The target is the RNase H type-1 domain of the Gag-Pro-Pol polyprotein from sheep pulmonary adenomatosis virus. The site spans a helical surface, neighbouring strands and their connecting loops. The binder is an antibody Fv.

Target sequence: IPEATLIFTDGSSNGTAALIINHQTYYAQTSFSSAQVVELFAVHQALLTVPTSFNLFTDSSYVVGALQMIETVPIIGTTSPEVLNLFTLIQQVLHCRQHPCFFGHIRAHSTLPGALVQGNHTADVLTKQVFF

Starting binder: VH: QVQLQQSGPRLVRPSQTLSLTCAISGDSVSSDLVLWSWIRQSPSRGLEWLGRTQYLNEWTDDYAVSVKSRITVNPDTSRNQFTLQLNSVTPEDTALYYCARVSNQDNRLSFIFDYWGQGTLVTVSS VL: QSALTQPASVSGSPGQSITISCTGTSSDFGFPFGVSWYQQHPDKAPKVLLYEVSKRLSGVSSRFSGSKSGNTASLTISGLQAEDQADYHCSSYPRALRFVFGGGTKLTVL

This is the structural model for those sequences.
């Protein structure tokens, strides 16, 4: 999305989500221990925090894959209550947003916050994407 | 170090427009991710968030449903201030009005009202 | 719905501990760590005491502590002192940064 806010996310197994919003790093505390769930939580935080159009990039193919399914398939299957609840919250925010957002999976694995801001690399390694 | 200084009339007649100004020092009204907000306080409703303006690559605003049809919050980058306009006021709009900055602490996504104006008691009466 | 529910008043004697509750819906607490508490003395603007449920702002006494269980956040003041007599407000922001406040709690120390 042209001229939209740039967001990068990273989750860690220590329960802290990191978000880079327009080149400044922010942290969101969670009680989750799974890195996958923390990364999905970071998406929820971006949706709550940035009401305008944004382009979000993550190294989590799990997150982008889940978002691809969230629009077209009922959330069924996995028995993780935490993930199902978080999906529901994400669905509700996506339904209510008035500005578009983009989520892309990037295979840039060594230094997510700083290194990914070097745009050329980001554009070349996009493997999955979804628009809302 | 951030200071918010309010100004505007303290008496407004019913059906008129309430206009208040909040001048900012020690920060910029266009600071990224910062929200510039108006809140009012009355004995019957307590603290009530009214609306805000924000700059993040573009200007956006958002308003409480209860006043959305009558309210405008505008930034003024040249004077480093933001304003409240509330149209068609009634005695129910009598309250102590505050402007406030909403920001994050220690680079954490935890939006708080960290600096407040001095407050302006506005009476809506004939 | 937008207002969080707080008791209208609480009271305690000096040295005691008191707890003020703040209850909302699950959507009011969509980000479970987005709860803040404000203290307001008469004729003064509110000032933040706690953020992220339990983190104290710099300069706030350790007598103030916060917790949250489910859809109820709590502010606890231990070792109650006369200067703690004030109004206390909770807030949350889970709806696209549309903030809600509790109705406020008047604390009387005596």
């Amino acid at each position: 999305i042209p001229e939209a806010t740039l967001i990068f996310t990273d989750g860690s197994s220590n329960g802290t989500a990191a978000l880079i919003i327009n080149h400044q790093t922010y942290y969101a505390q969670t009680s989750f221990s799974s890195a996958q769930v923390v990364e999905l939580f970071a998406v929820h935080q971006a949706l709550l925090t940035v009401p305008t159009s944004f382009n979000l990039f993550t190294d989590s193919s799990y997150v982008v894959g889940a978002l691809q399914m969230i629009e077209t398939v009922p959330i069924i299957g996995t028995t993780s209550p935490e993930v199902l609840n978080l999906f529901t919250l994400i669905q509700q925010v996506l339904h209510c947003r008035q500005h578009p957002c983009f989520f892309g999976h990037i295979r840039a694995h060594s230094t997510l916050p700083g290194a990914l801001v070097q745009g050329n690399h980001t554009a070349d390694v996009l493997t999955k994407q979804v628009f809302f | 170090q951030v200071q918010l200084q309010q100004s505007g009339p303290r008496l407004v007649r019913p059906s008129q427009t309430l206009s208040l100004t909040c001048a900012i020092s020690g920060d910029s009204v266009s600071s990224d991710l910062v929200l510039w907000s108006w809140i009012r306080q009355s004995p019957s409703r307590g603290l009530e968030w009214l609306g805000r303006t924000q700059y993040l690559n573009e200007w956006t605003d958002d308003y409480a449903v209860s006043v959305k049809s009558r309210i405008t919050v505008n930034p003024d980058t040249s004077r480093n201030q933001f304003t409240l306009q509330l149209n068609s006021v009634t005695p129910e709009d009598t309250a102590l009005y505050y402007c406030a900055r909403v920001s994050n602490q220690d680079n954490r996504l935890s939006f708080i009202f960290d600096y407040w104006g001095q407050g302006t008691l506005v009476t809506v009466s004939s | 719905q937008s207002a969080l529910t707080q008791p209208a008043s609480v009271s305690g004697s000096p040295g005691q501990s008191i707890t003020i509750s703040c209850t909302g819906t699950s959507s009011d607490f969509g980000f479970p760590f987005g709860v803040s508490w404000y203290q307001q003395h008469p004729d003064k603007a509110p000032k933040v005491l706690l953020y992220e449920v339990s983190k104290r702002l710099s300069g706030v006494s350790s007598r103030f502590s916060g917790s949250k269980s489910g859809n109820t956040a709590s502010l606890t003041i231990s070792g109650l002192q006369a200067e703690d007599q004030a109004d206390y407000h909770c807030s949350s922001y889970p709806r696209a940064l549309r903030f809600v406040f509790g109705g406020g709690t008047k604390l009387t120390v005596l």

All structures and binding effects here are computed, not measured. Numbering runs sequentially along each chain, without an antibody scheme. Binder residues carry VH or VL; all others belong to the target. Each candidate is compared with the parent sequence, the best design so far.

## Candidate 1

How would binding shift with VH Arg52Val and VH Leu109Lys? It is predicted to weaken greatly.

VH Arg52 has no consistent target contact, while VH Leu109, in CDR-H3, rests against Leu19 and Tyr26 and shares a backbone hydrogen bond with Tyr27. The mutant cannot be placed reliably. Burying a charge may be costly, but neither mutation is tested alone.

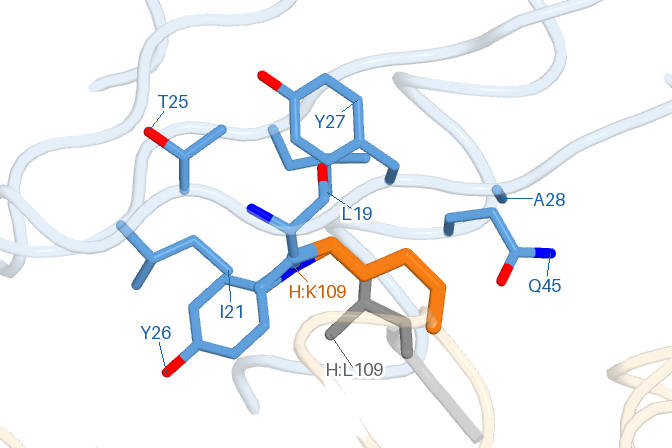
VH Leu109Lys near Leu19, Tyr26 and Tyr27, with the old side chain gray, the new orange and target residues blue. Here and below, any dashes link polar atoms that lie close in one sampled model; the text follows the consensus of the predictions, so the two can differ.

## Candidate 2

Does VL Phe31Asp reduce affinity? No, predicted affinity increases, and the mutation is kept.

This CDR-L1 position trades packing against Phe41 and Gln45 for a hydrogen bond to Gln45, whose amide may prefer a small polar partner. VL Arg95 also reaches Cys96.

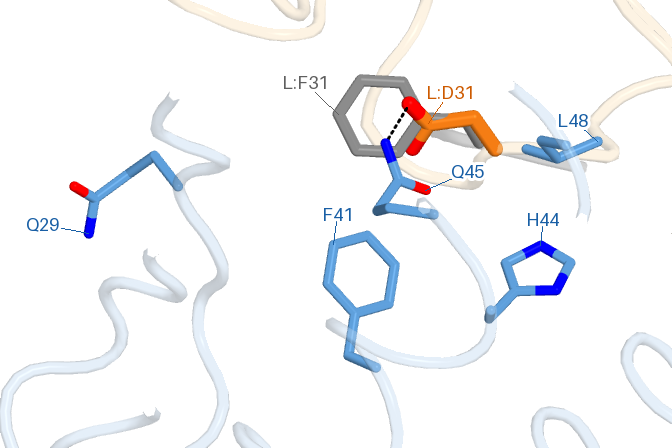
VL Phe31Asp beside Phe41 and Gln45.

## Candidate 3

Weaker or stronger: the binder with VL Gly30Glu and VL Pro32Phe? Weaker, by prediction.

VL position 30 exchanges a backbone hydrogen bond to His44 for a bond to Asn85. The new ring adds Phe32, His44 and Leu86 to proline's partners, Phe41 and Leu89. However, VL Asp31 loses its Gln45 bond, so the added bulk may displace the loop.

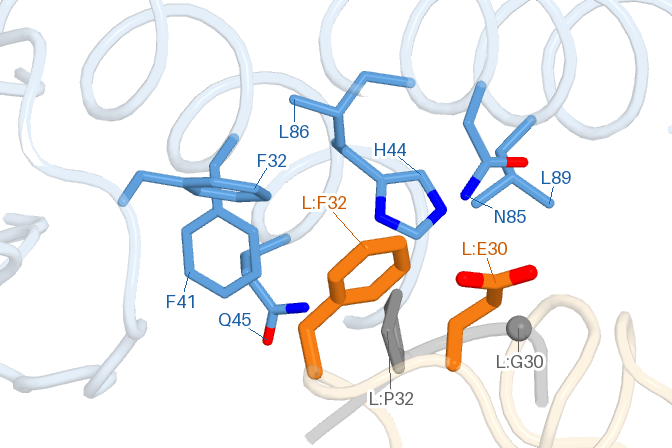
VL Gly30Glu and VL Pro32Phe near Phe41, His44 and Asn85.

## Candidate 4

How would binding change with VL Phe33Leu? It is expected to weaken.

The CDR-L1 ring lies across Thr30, Ser31, Phe32 and Phe41. Leucine retains only Phe41, and seems too small to cover this patch.

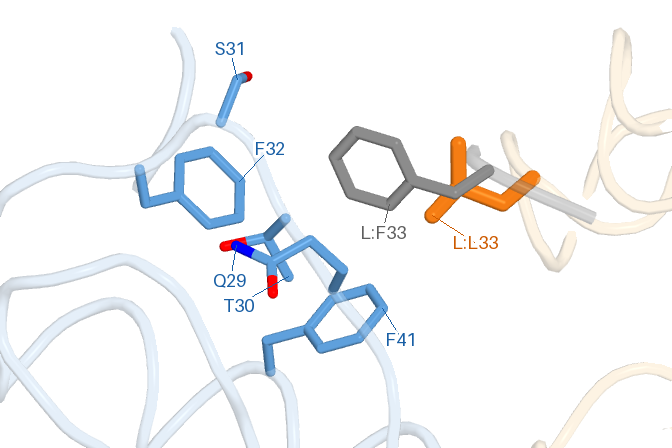
VL Phe33Leu beside Thr30, Ser31, Phe32 and Phe41.

## Candidate 5

Does VL Tyr93Arg lower affinity? Yes, computed affinity decreases.

The CDR-L3 tyrosine rests on Leu48, whereas arginine only grazes Gln45. VH Leu109 also loses its backbone bond to Tyr27. Both losses may contribute.

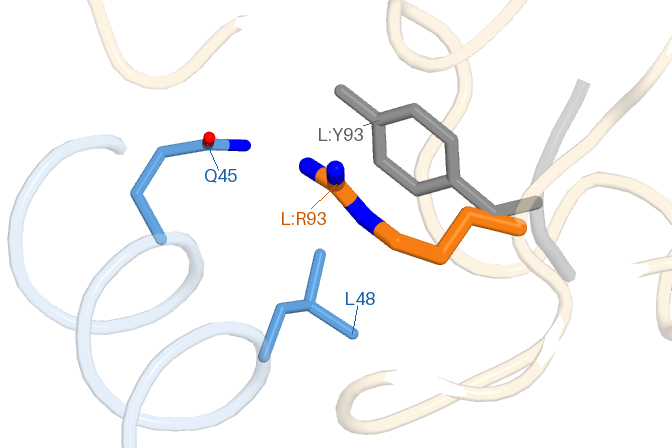
VL Tyr93Arg near Gln45 and Leu48.

## Candidate 6

Weaker or stronger: the binder with VL Arg95Tyr and VL Ala96Leu? Neither, as modelled, so the parent sequence stays.

VL position 95 leaves Cys96 for Leu48, Gln92 and Val93, hydrogen-bonding to Gln92. VL position 96, formerly just brushing Leu48, bonds to it backbone to backbone and meets Pro51. The added contacts bring no evident benefit.

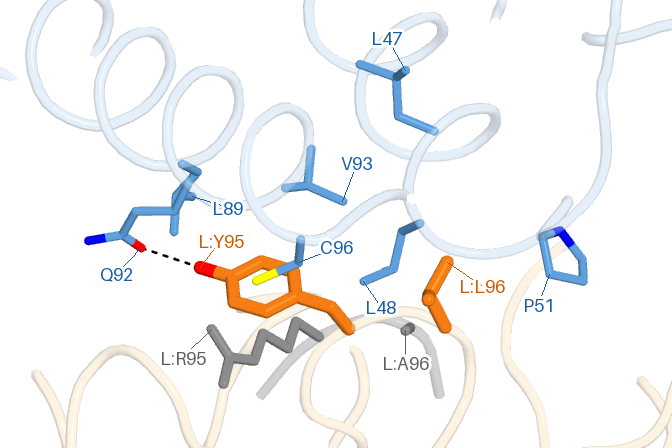
VL Arg95Tyr and VL Ala96Leu near Leu48, Pro51 and Gln92.

## Candidate 7

How would binding respond to VH Gln54Val and VH Leu56Val? It is predicted to hold steady.

In CDR-H2, VH position 54 loses a faint Thr49 contact and still skims Pro51, while VH position 56 moves from Val50 to Pro51. One nonpolar contact may simply replace another.

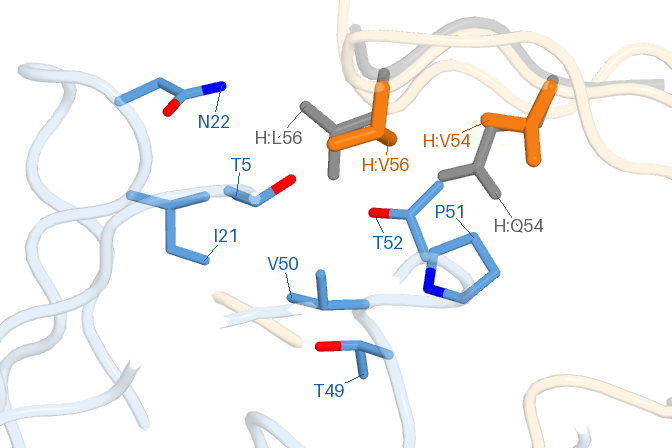
VH Gln54Val and VH Leu56Val near Thr49, Val50 and Pro51.

## Candidate 8

Does VL Lys55Arg reduce affinity? No, modelled affinity is about the same.

The CDR-L2 lysine has no lasting contact, and arginine scarcely reaches Gln29. Keeping the charge at a peripheral position probably changes little.

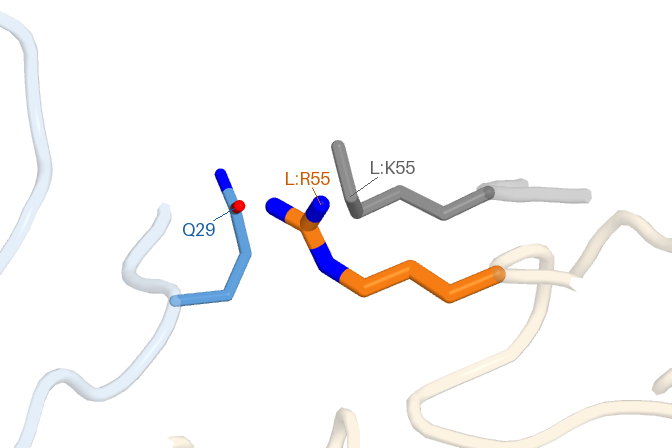
VL Lys55Arg near Gln29.

## Candidate 9

Weaker or stronger: the binder with VH Asn107Gly? Neither, by prediction.

This CDR-H3 residue bonds to Tyr27 backbone to backbone. Glycine preserves that bond, which likely explains the tolerance.

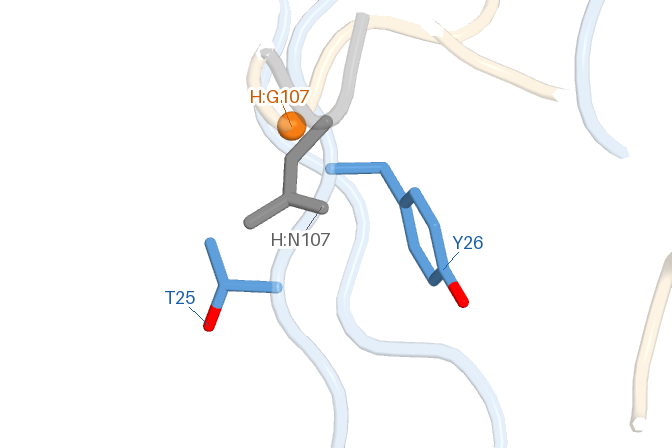
VH Asn107Gly beside Thr25 and Tyr26.

## Candidate 10

How would binding shift with VL Phe33Leu and VL Arg95Tyr? It is predicted to weaken.

Tyrosine keeps arginine's Cys96 contact, but leucine again surrenders Thr30, Ser31 and Phe32. Candidate 4 suggests that this loss is enough to explain the decline.

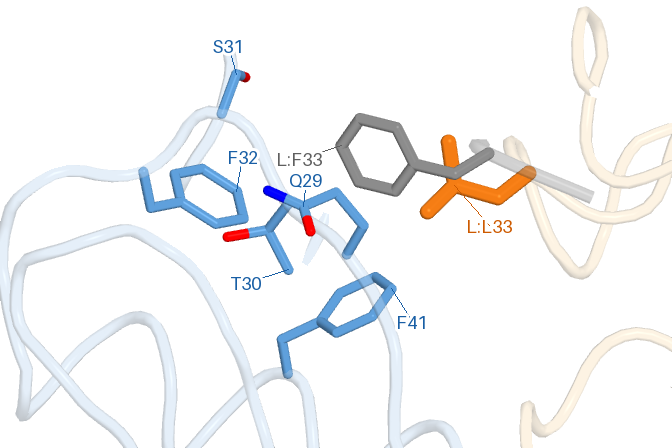
VL Phe33Leu near Thr30, Phe32 and Phe41.

## Candidate 11

Do VH Arg108Glu and VL Gly30Ile reduce affinity? Yes, predicted affinity falls.

VH position 108 reverses charge, still grazing Tyr27 but no longer Gln29. VL Ile30 keeps the backbone bond to His44 and adds packing against Gln92 and Val93. These contacts leave the decline unexplained.

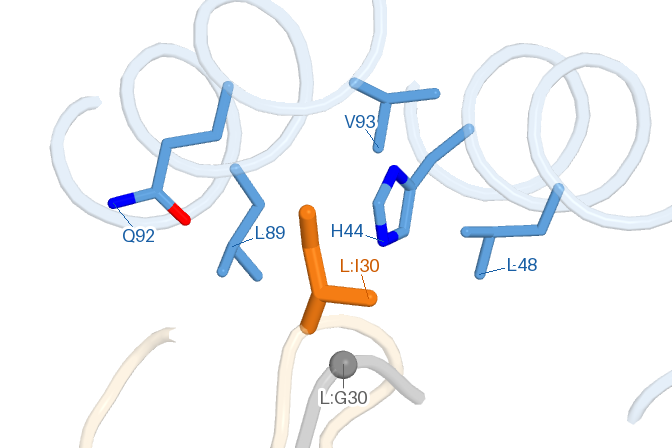
VL Gly30Ile near His44, Gln92 and Val93.

## Candidate 12

Weaker or stronger: the binder with VH Gln54His and VH Thr60Ser? Slightly stronger, as computed, and both are carried forward.

Histidine settles against Pro51, which glutamine only brushes, while serine loosens threonine's contact with it. VL Asp31 also gains Leu48. Ring-against-ring packing may help, though the mutations' effects cannot be separated.

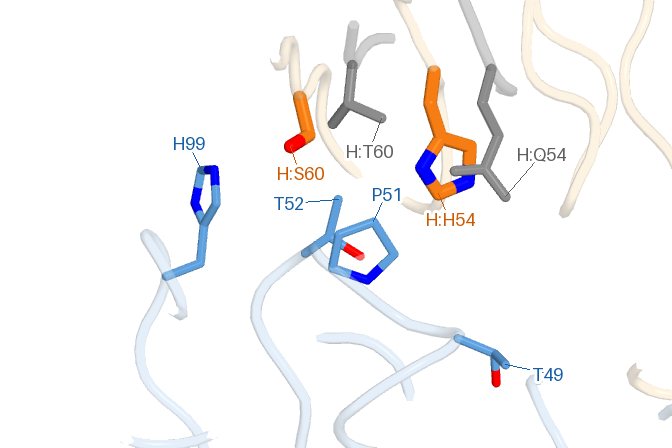
VH Gln54His and VH Thr60Ser around Pro51 and Thr52.

## Candidate 13

How would binding change with VL Gly30Glu and VL Tyr93Arg? It is expected to strengthen slightly, and both join the parent sequence.

Glutamate presses against Leu48, which glycine hardly reaches. Arginine replaces tyrosine's packing with a hydrogen bond to the Leu48 backbone, which the backbones of VL Ala96 and VL Leu97 now also bond. Both mutations appear in poorer candidates above, so context seems to matter: perhaps glutamate covers the surface that tyrosine vacates.

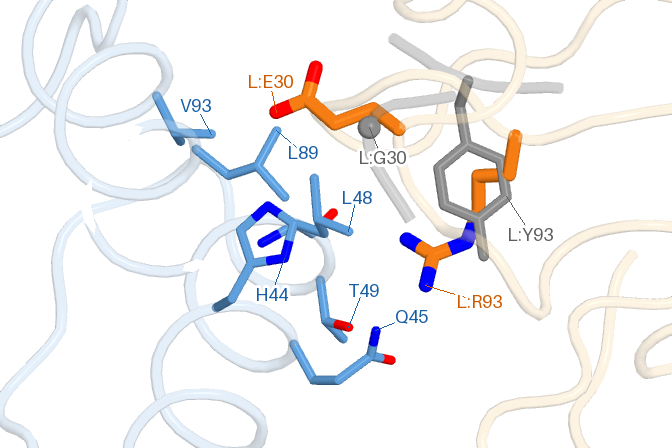
VL Gly30Glu and VL Tyr93Arg near His44, Gln45 and Leu48.

## Candidate 14

Does VH Asn107Gly reduce affinity in this parent sequence? No, predicted affinity holds, and asparagine stays.

The backbone bond to Tyr27 again survives, suggesting that the side chain matters little here.

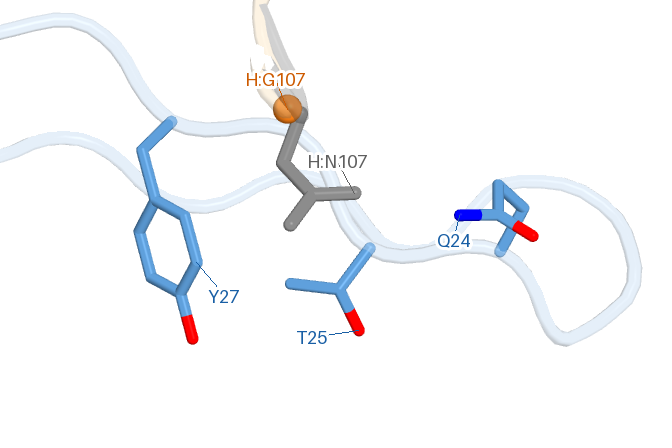
VH Asn107Gly near Gln24, Thr25 and Tyr27.

## Candidate 15

Weaker or stronger: the binder with VL Pro94Leu? Stronger, by prediction, and the mutation is kept.

Both residues merely skim Leu48, so the effect is probably indirect: removing proline's constraint may let CDR-L3 resettle. VL Arg93 switches its bond from Leu48 to Gln45, and VL Leu97 loses its Leu48 bond. VL Glu30 gains packing against His44, and VL Pro32 against Phe41.

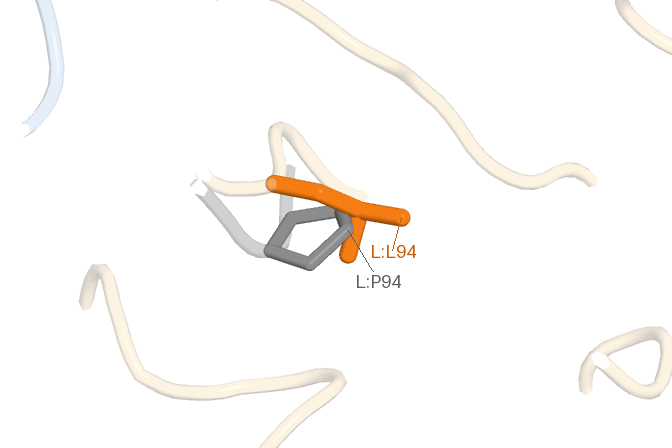
VL Pro94Leu, with no target residue close enough to draw.

## Candidate 16

How would binding respond to VH Leu56Ile and VL Arg93Pro? It is predicted to weaken sharply.

Leucine touches Thr5, Ile21, Asn22 and Val50, but isoleucine keeps only Thr5. Proline forfeits arginine's hydrogen bonds to Gln45 and Thr49 and may distort the loop. Either mutation could be responsible.

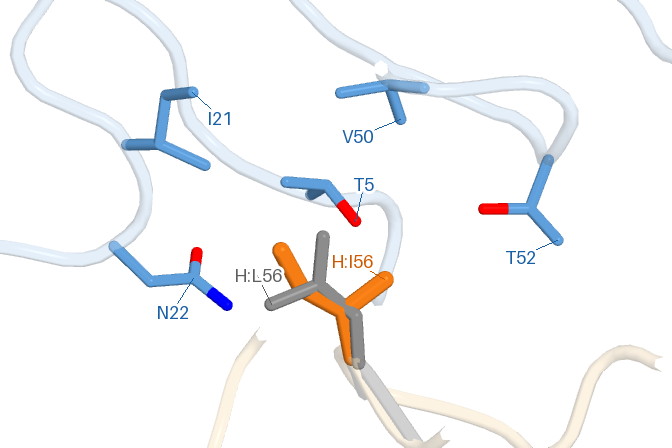
VH Leu56Ile near Thr5, Ile21, Asn22 and Val50.

## Candidate 17

Do VH Asn107Phe and VL Arg95Tyr lower affinity? Yes, computed affinity decreases.

Phenylalanine retains the Tyr27 backbone bond but loses asparagine's bond to Gln24. Tyrosine keeps Leu48 and Val93 and gains Arg97, but gives up the Gln92 bond. VL Glu30 also loses its hold on His44 and Leu48. The missing polar contacts may matter, though neither mutation is isolated.

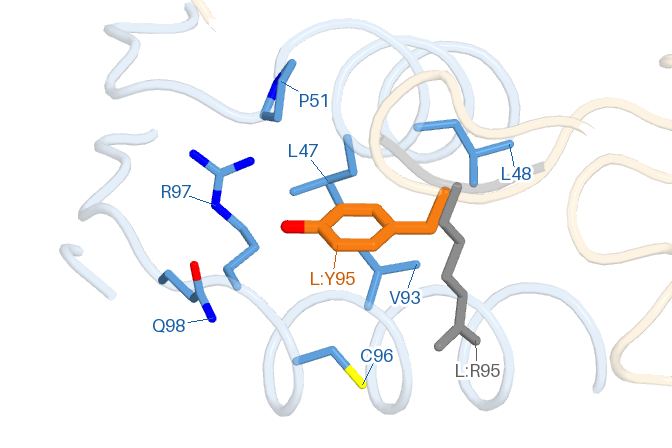
VL Arg95Tyr near Leu48, Val93 and Arg97.

## Candidate 18

Weaker or stronger: the binder with VL Glu30Ala? Weaker, as modelled.

Glutamate hydrogen-bonds to His44 and lies against it, Leu48 and Leu89. Alanine only grazes His44 and Leu48, apparently lacking the reach and polarity needed.

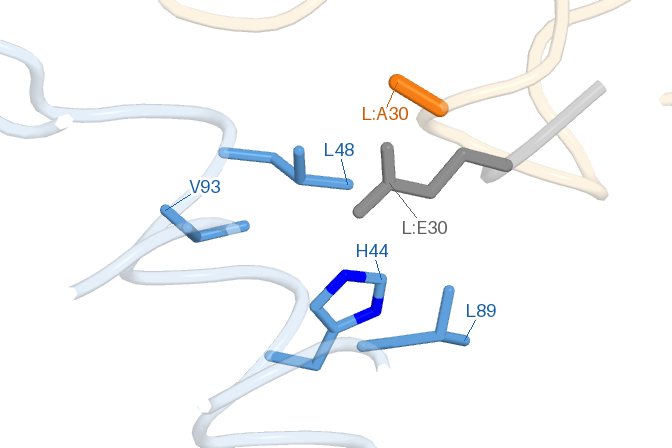
VL Glu30Ala near His44, Leu48 and Leu89.

## What the target favors

Candidate 15 is the best design, predicted to bind far better than the start. It carries VH Gln54His and VH Thr60Ser, with VL Gly30Glu, VL Phe31Asp, VL Tyr93Arg and VL Pro94Leu.

Final binder: VH: QVQLQQSGPRLVRPSQTLSLTCAISGDSVSSDLVLWSWIRQSPSRGLEWLGRTHYLNEWSDDYAVSVKSRITVNPDTSRNQFTLQLNSVTPEDTALYYCARVSNQDNRLSFIFDYWGQGTLVTVSS VL: QSALTQPASVSGSPGQSITISCTGTSSDFEDPFGVSWYQQHPDKAPKVLLYEVSKRLSGVSSRFSGSKSGNTASLTISGLQAEDQADYHCSSRLRALRFVFGGGTKLTVL

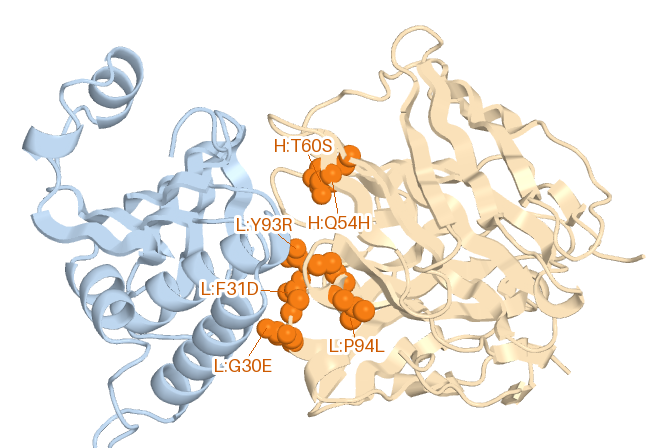
The final complex, with the target pale blue, the binder pale orange and mutated side chains as orange spheres.

On the helices, the predictions favor polar partners: VL Glu30 for His44, VL Asp31 for Gln45, VL Arg95 for Gln92, and VL Arg93 for Gln45 and Thr49. That last arginine is favored only in combination, here with VL Glu30 and VL Leu94. An aromatic ring at VL position 33 covers Thr30 and Phe41.

Along the strands and loops, they favor nonpolar packing, with VH Leu33 and VH Leu109 on Tyr26, VH Leu56 against Ile21 and Val50, and the VH His54 ring on Pro51. VH position 107 holds Tyr27 through its backbone and tolerates glycine where tested.

The predictions argue against shrinking VL Phe33 or VL Glu30. With less certainty, because these mutations come in pairs, they also disfavor lysine at VH position 109, a bulky ring at VL position 32 and proline at VL position 93.